# Side-chain swaps in a nanobody against a Nocardia carrier domain-containing protein

The target is a carrier domain-containing protein from Nocardia, or possibly one domain of it.

Target sequence: MPHAPHRPGPRPIMITATAIADLITGLDIDLDPATLAPDLPLDQQGLDSMDITTLLIAVEKTFAVKIPTTDADETLTLNQLADHINSVHR

Starting nanobody, numbered sequentially along the chain: EVQLVESGGGVVQPGGSLRLSCAASGFTGTFFLMYWYRQAAGIERELIASILSDGNSDYVDSVKGRFTISRDNSENTMYLQMNSLRAEDTGLYYCAAQTVFRRRGEVEVYLYWGQGTLVTVSS

Co-folded model of the target and the binder:
């Protein structure tokens, strides 16, 4: 039940690869997020395509961003996700 | 049911210190982002500090250098160390926490709030 205030606040906190990995704890993915390397492709770290899709949906909903679906077929990393989120937030 | 409970508020002289705590219950995961907000009488609630699950944090300019946010993920508890307190720091302090759950195949974002703890800095 999120309710975002309309007031401009302090500048957004810079989102890190570790914070994105920690979203996994609520996503019913059987993997310890502390084992994820931020520069390694997600599909090389024990996440299958369904897991990666679920994580991308969580990122999109949590940070209100769009991840192009063509990028989901690439060697996507946590650092690339963090960079995208940080570049989009004004 | 997820609950956040603040504690540690009280009355303090200007220049004094207080340490606030926010304990989460009913949740076994890690909140990816937690916040401290404050509300002085007659004004809107304002964000003053935020902290990611890895400890990375940020502050509004008015508290930077005086307040320190921290968290202990193993205890699901967040802290705010407030030093060099001023009269304008008087107000009701709230913690908030944000996470995401997958339920029945759907991914949903949740934001939780505590009920607040009162800080009074006497002039």
């Amino acid at each position: 039940m999120p309710h975002a205030p309309h007031r401009p606040g302090p500048r957004p906190i810079m989102i890190t690869a570790t914070a994105i990995a920690d979203l996994i704890t609520g996503l019913d993915i059987d993997l310890d997020p502390a084992t994820l390397a931020p520069d390694l492709p997600l599909d090389q770290q024990g996440l299958d395509s369904m897991d990666i899709t679920t994580l991308l949906i969580a990122v999109e909903k949590t940070f209100a961003v769009k991840i192009p679906t063509t990028d989901a077929d690439e060697t996507l990393t946590l650092n690339q996700l963090a960079d995208h989120i940080n570049s989009v937030h004004r | 049911e997820v609950q956040l409970v603040e504690s540690g508020g009280g009355v303090v002289q200007p220049g004094g210190s207080l340490r606030l705590s926010c304990a989460a219950s009913g949740f076994t995961g890690t909140f990816f982002l937690m916040y401290w907000y404050r509300q002085a009488a007659g004004i809107e609630r304002e964000l003053i500090a935020s902290i990611l699950s890895d400890g990375n944090s940020d502050y509004v300019d008015s508290v930077k250098g005086r307040f320190t946010i921290s968290r202990d993920n193993s205890e699901n508890t967040m802290y705010l160390q407030m030093n060099s307190l001023r009269a304008e720091d008087t107000g009701l302090y709230y913690c908030a926490a944000q996470t995401v759950f997958r339920r029945r195949g759907e991914v949903e974002v949740y934001l939780y709030w505590g009920q607040g703890t009162l800080v009074t800095v006497s002039s």

All structures and effects described here are model predictions, and none has been checked by experiment.

## R102->L

In the binder's CDR3, R102 lies against target L27 and T54 and shares a backbone-to-backbone hydrogen bond with target G26. What happens when leucine replaces it?

The swap is predicted to be neutral, so the starting design remains the template, the best design so far on which each variant is built. L102 keeps the hydrogen bond and touches target L27 and D28. A main-chain bond needs no particular side chain, and the arginine's charge appears dispensable.

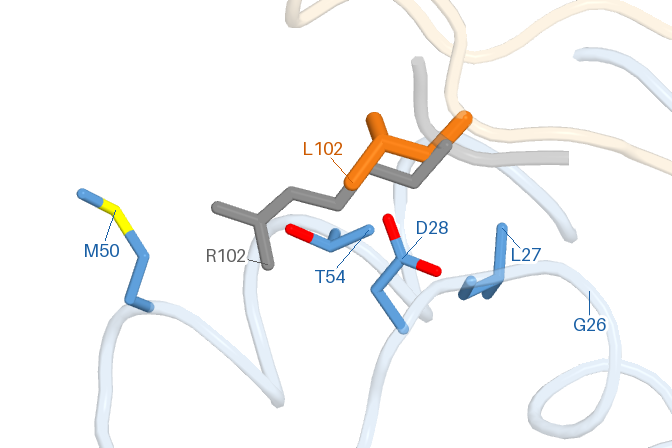
R102->L, with the old side chain in gray, the new one in orange, and target G26, L27, D28, M50 and T54 in blue. Here and below, any dashes link polar atoms that lie close in one sampled model; the discussion ignores those that don't recur across predictions.

## V107->Y

Binder V107, also in CDR3, sits among target L27, I57 and A58 and makes a backbone hydrogen bond to target K61. How does tyrosine fare here?

It is expected to hurt badly, and V107 stays. The variant cannot be placed reliably on the target, so there are no new contacts to interpret. A long aromatic side chain probably overfills a space that suits compact valine.

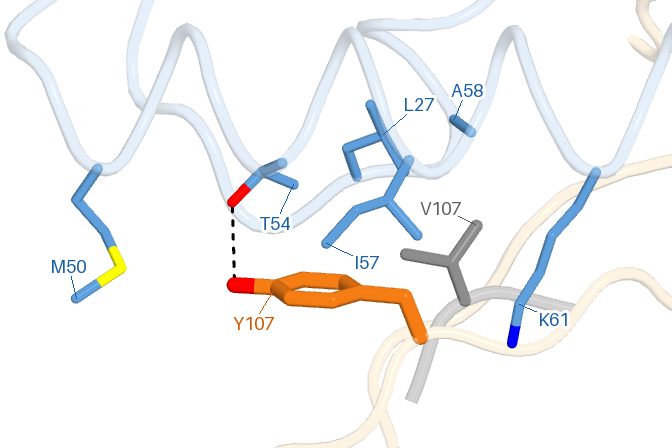
V107->Y beside target L27, M50, T54, I57, A58 and K61.

## L52->D

L52 in the binder's CDR2 rests on target I13, I15, T16 and A19. What follows from substituting aspartate, which is similarly branched but negatively charged?

This variant is predicted to be strongly deleterious and is set aside. Its position on the target is uncertain. The likely problem is that a carboxylate would give up water to face a mostly nonpolar patch that offers little in return.

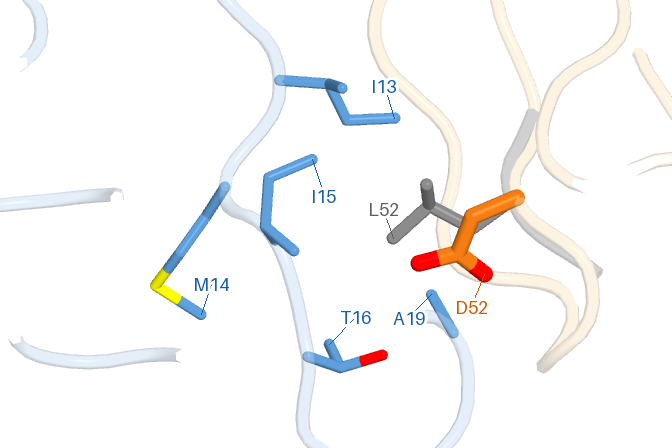
L52->D, with the variant laid onto the template's pose, near target I13, M14, I15, T16 and A19.

## F32->I

The ring of binder F32, in CDR1, contacts target L23, T62 and F63. Does a smaller, branched hydrophobic residue change things?

Isoleucine is expected to help greatly, and this variant becomes the template. I32 meets target A19, D22 and L23. Elsewhere, binder T30 gains contact with target D22, and binder Q98 forms a hydrogen bond to the backbone of target T62. The loops may settle differently against the target, so the gain need not come from isoleucine's own contacts.

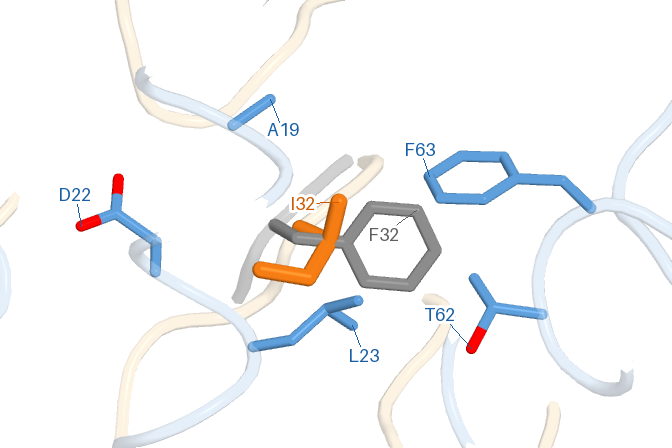
F32->I among target A19, D22, L23, T62 and F63.

## Q98->Y

Binder Q98, in CDR3, now hydrogen-bonds to the backbone of target T62. Tyrosine can also donate a hydrogen bond, so how does it compare?

The swap is predicted to be very harmful, and the template keeps Q98. No dependable arrangement of the complex emerges. Plausibly, a rigid ring cannot put its hydroxyl where flexible glutamine puts its amide, and crowds the interface instead.

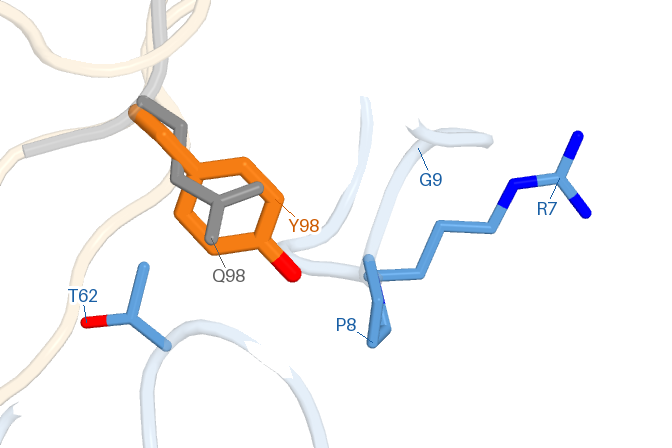
Q98->Y with target R7, P8, G9 and T62.

## L52->H

In the current template, binder L52 touches target I13, I15 and A19. What is the effect of histidine, a polar ring that is usually uncharged?

Histidine is expected to hurt severely, so leucine is retained. As with aspartate, the modelled complex is too uncertain to read. Negative charge cannot explain both results, which suggests that this patch favors leucine's shape and nonpolar surface.

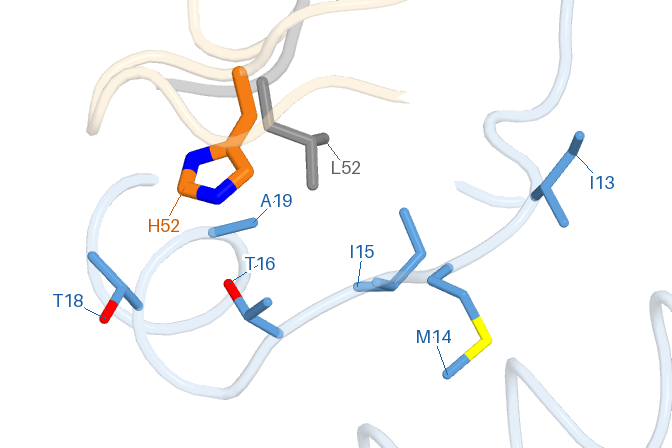
L52->H near target I13, M14, I15, T16, T18 and A19.

## L33->V

L33 of the binder's CDR1 only grazes target I13 and F63. Does shortening it to valine matter?

The shorter residue is predicted to be harmful and is not kept. V33 has no consistent contact with the target. Leucine may fill a little space at the interface or support neighboring binder residues, though such light contacts leave the cause unclear.

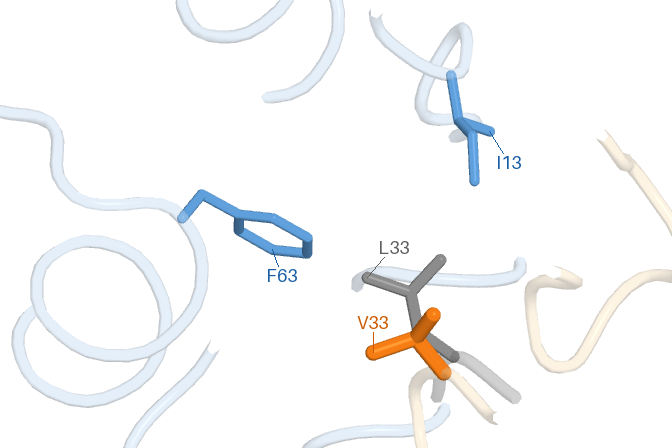
L33->V with target I13 and F63.

## F101->L

Binder F101, in CDR3, makes only glancing contact with target G26 and L27. What comes of exchanging its ring for leucine?

This swap is predicted to be beneficial, and L101 enters the template. It brushes the same target residues just as lightly, while binder R102 loses its contact with target T54. These contacts do not explain the improvement.

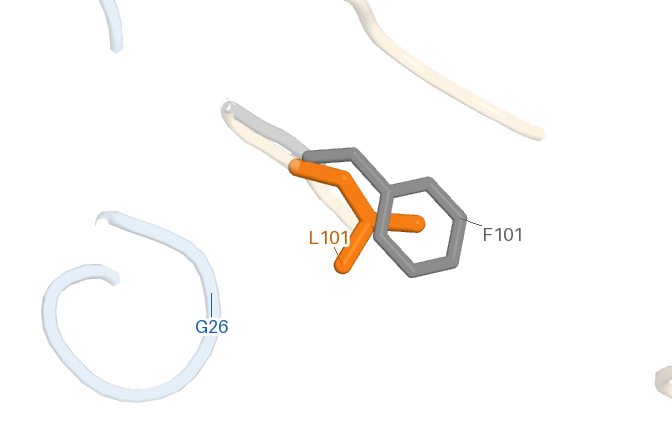
F101->L next to target G26.

## R102->H

Binder R102 now lies against target L27 and retains its backbone bond to target G26. How does histidine do in its place?

The change is expected to hurt, leaving the template as it is. H102 preserves both interactions and reaches target T54. Binder L101 settles onto target G26, but binder V107 loses contact with target L27. The ring may shift CDR3 in a way that costs more than the added contacts return.

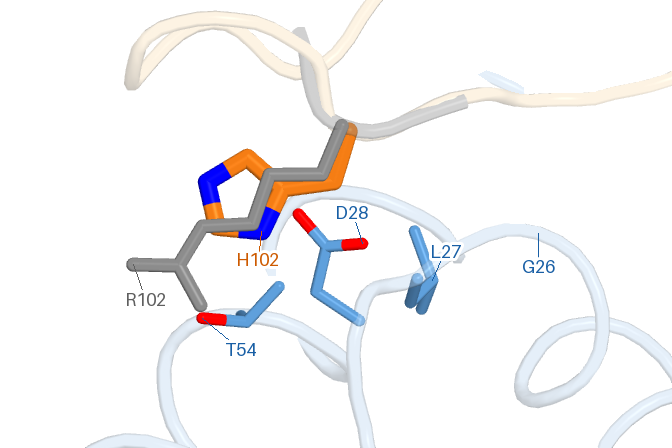
R102->H beside target G26, L27, D28 and T54.

## T30->Y

In the binder's CDR1, T30 touches target D22 and makes a backbone hydrogen bond to target T25. What does the much larger tyrosine do?

It is predicted to be harmless but no improvement, so T30 stays. Y30 merely skims target T25. Since the earlier contacts fade at no evident cost, this position probably contributes little to the interface.

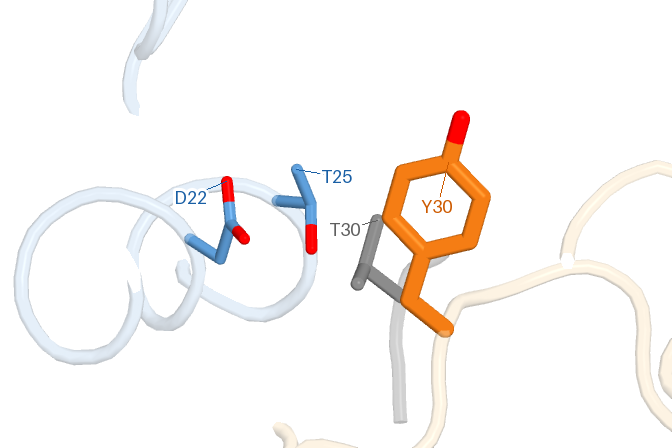
T30->Y with target D22 and T25.

## L101->K

Binder L101 has only faint contact with target G26 and L27. How does the design respond to a positively charged lysine there?

The effect is predicted to be neutral, and the template keeps L101. K101 lightly brushes target G26. The side chain probably remains exposed enough for its charge to stay in water.

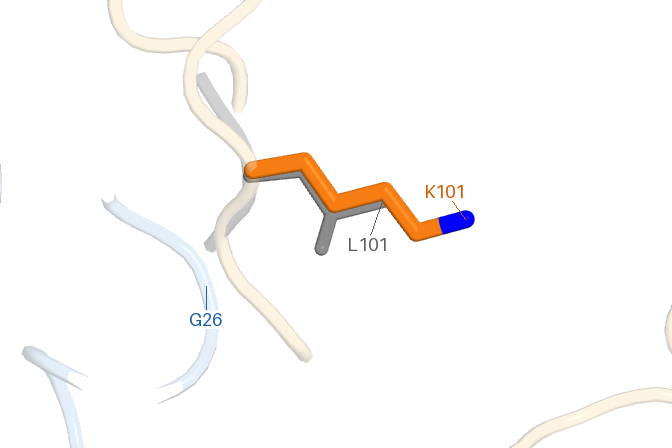
L101->K next to target G26.

## I32->F

Binder I32 currently contacts target D22, L23 and F63. What happens if phenylalanine returns, now that the template carries L101?

The reversal is expected to make little difference, and I32 stays. F32 meets target A19, L23, T62 and F63. Binder F27 gains contact with target G26 and binder E108 forms a salt bridge with target K61, while binder L52 loses target A19.

These new interactions may compensate for the ring, but they do not fully explain why the opposite swap gives a large predicted gain with F101 present. Isoleucine's advantage is best treated as uncertain or dependent on context.

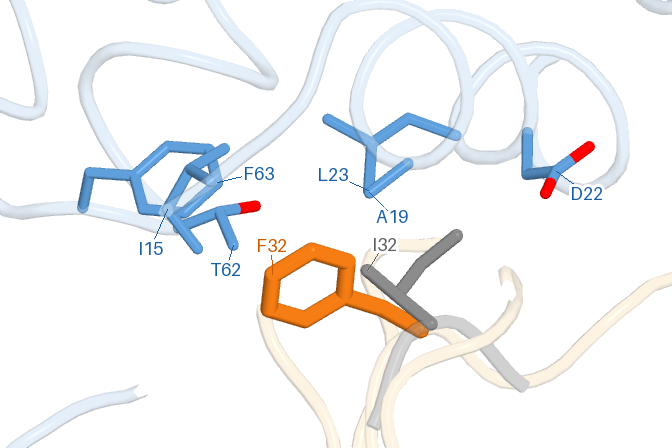
I32->F among target I15, A19, D22, L23, T62 and F63.

## S53->K

S53, in the binder's CDR2, sits against target D22 and hydrogen-bonds to it. What results from placing lysine opposite this acidic residue?

Lysine is predicted to be highly deleterious, and serine is kept. K53 does touch target D22 and forms a salt bridge with it, but binder D54 loses contact with target T18. Fitting a long side chain where a short one already reaches probably displaces CDR2, and the charge pair does not make up for it.

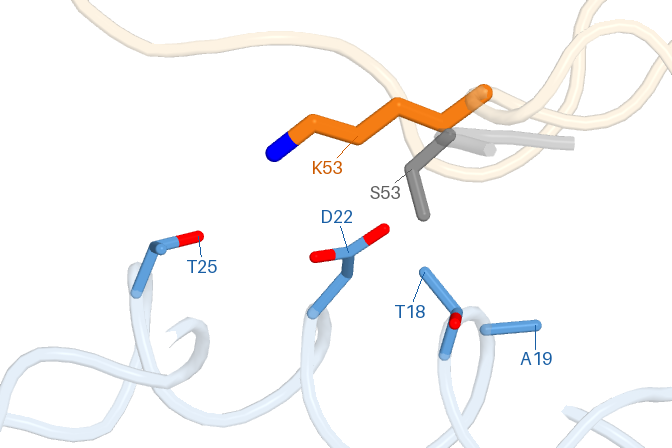
S53->K near target T18, A19, D22 and T25.

## R102->Y

Binder R102 still contacts target L27 and bonds through its backbone to target G26. How does tyrosine compare with arginine here?

This swap is predicted to be harmful and is dropped. Y102 keeps both interactions and adds target T54, just as histidine does. The two results suggest that a rigid ring fits this site poorly, even when it touches more of the target.

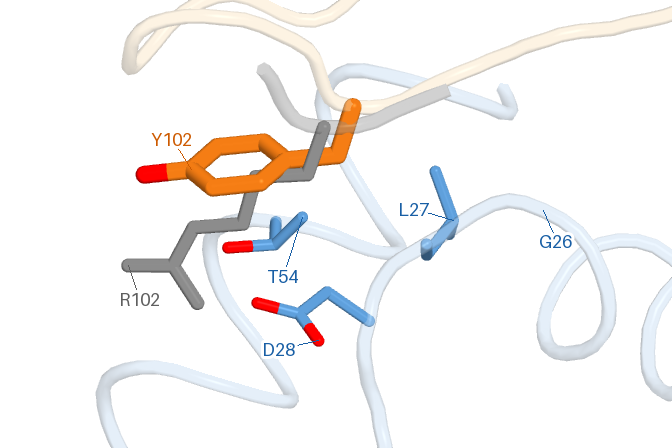
R102->Y beside target G26, L27, D28 and T54.

## R102->M

The template again offers R102, with its contact to target L27 and backbone bond to target G26. What about methionine, which is unbranched and uncharged?

Methionine is predicted to be helpful and joins the template. M102 holds the backbone bond and lies against target L27 and D28. A flexible, nonpolar chain may follow this surface better than a ring does. Leucine reaches the same residues without a gain, although in an earlier template, so the contacts alone do not account for the benefit.

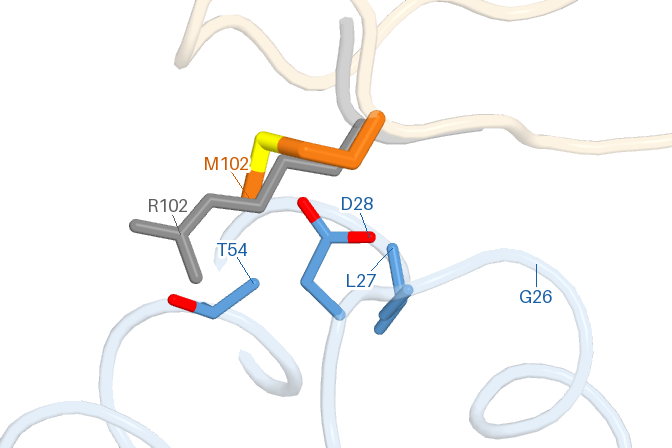
R102->M beside target G26, L27, D28 and T54.

## N56->F

Binder N56, in CDR2, hydrogen-bonds to the backbone of target M14 and touches target T16. What is the result of trading its amide for a phenyl ring?

The trade is expected to help, and F56 is carried forward. The hydrogen bond disappears, and the ring spreads over target I13, M14 and T16. Covering this largely nonpolar stretch is probably worth more than a hydrogen bond that water can replace.

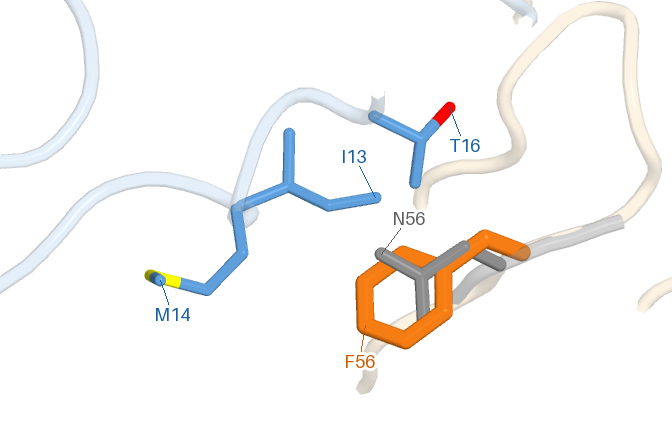
N56->F with target I13, M14 and T16.

## The design with F32->I, N56->F, F101->L and R102->M

The best design overall carries these four swaps. It is predicted to be far better than the starting nanobody, and its interface is modelled with confidence.

Final sequence: EVQLVESGGGVVQPGGSLRLSCAASGFTGTFILMYWYRQAAGIERELIASILSDGFSDYVDSVKGRFTISRDNSENTMYLQMNSLRAEDTGLYYCAAQTVLMRRGEVEVYLYWGQGTLVTVSS

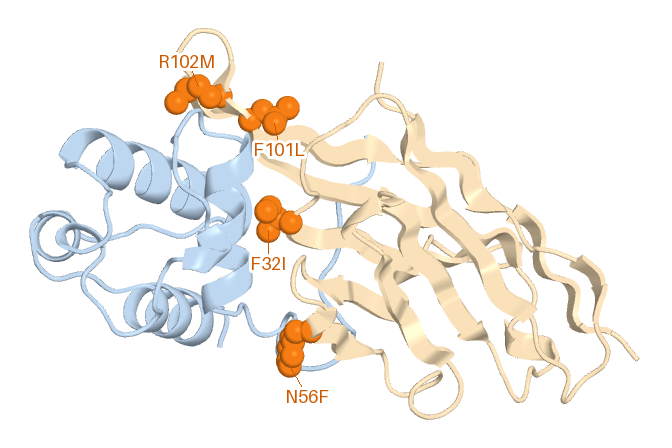
The whole final complex, with the target in pale blue, the binder in pale orange, and side chains that differ from the start as orange spheres.

## What this target wants from a binder

The predictions favor nonpolar cover for the stretch from target I13 to A19, supplied by leucine at binder position 52 and phenylalanine at 56. Beside them, short polar residues make the hydrogen bonds: binder S53 to target D22, and binder D54, which no variant probes, to target T16.

Across the neighboring helices, the favored binder has a hydrophobic residue at 32 against target L23, with isoleucine and phenylalanine comparable once L101 is present. It also has glutamine at 98 to reach the backbone of target T62, and compact valine at 107 against target L27, I57, A58 and K61. Binder position 102 bonds to the backbone of target G26 with every side chain tried, and flexible methionine is preferred. The binder's lighter contacts allow some choice: position 30 accepts tyrosine, and 101 does as well with lysine as with leucine, which outperforms phenylalanine.

On the binder, the predictions disfavor aspartate or histidine at 52, lysine at 53, and tyrosine at 98 or 107 most strongly. Rings at 102 and valine at 33 carry smaller penalties. Where a side chain already fits closely, the models generally favor preserving its size and character over adding bulk or charge.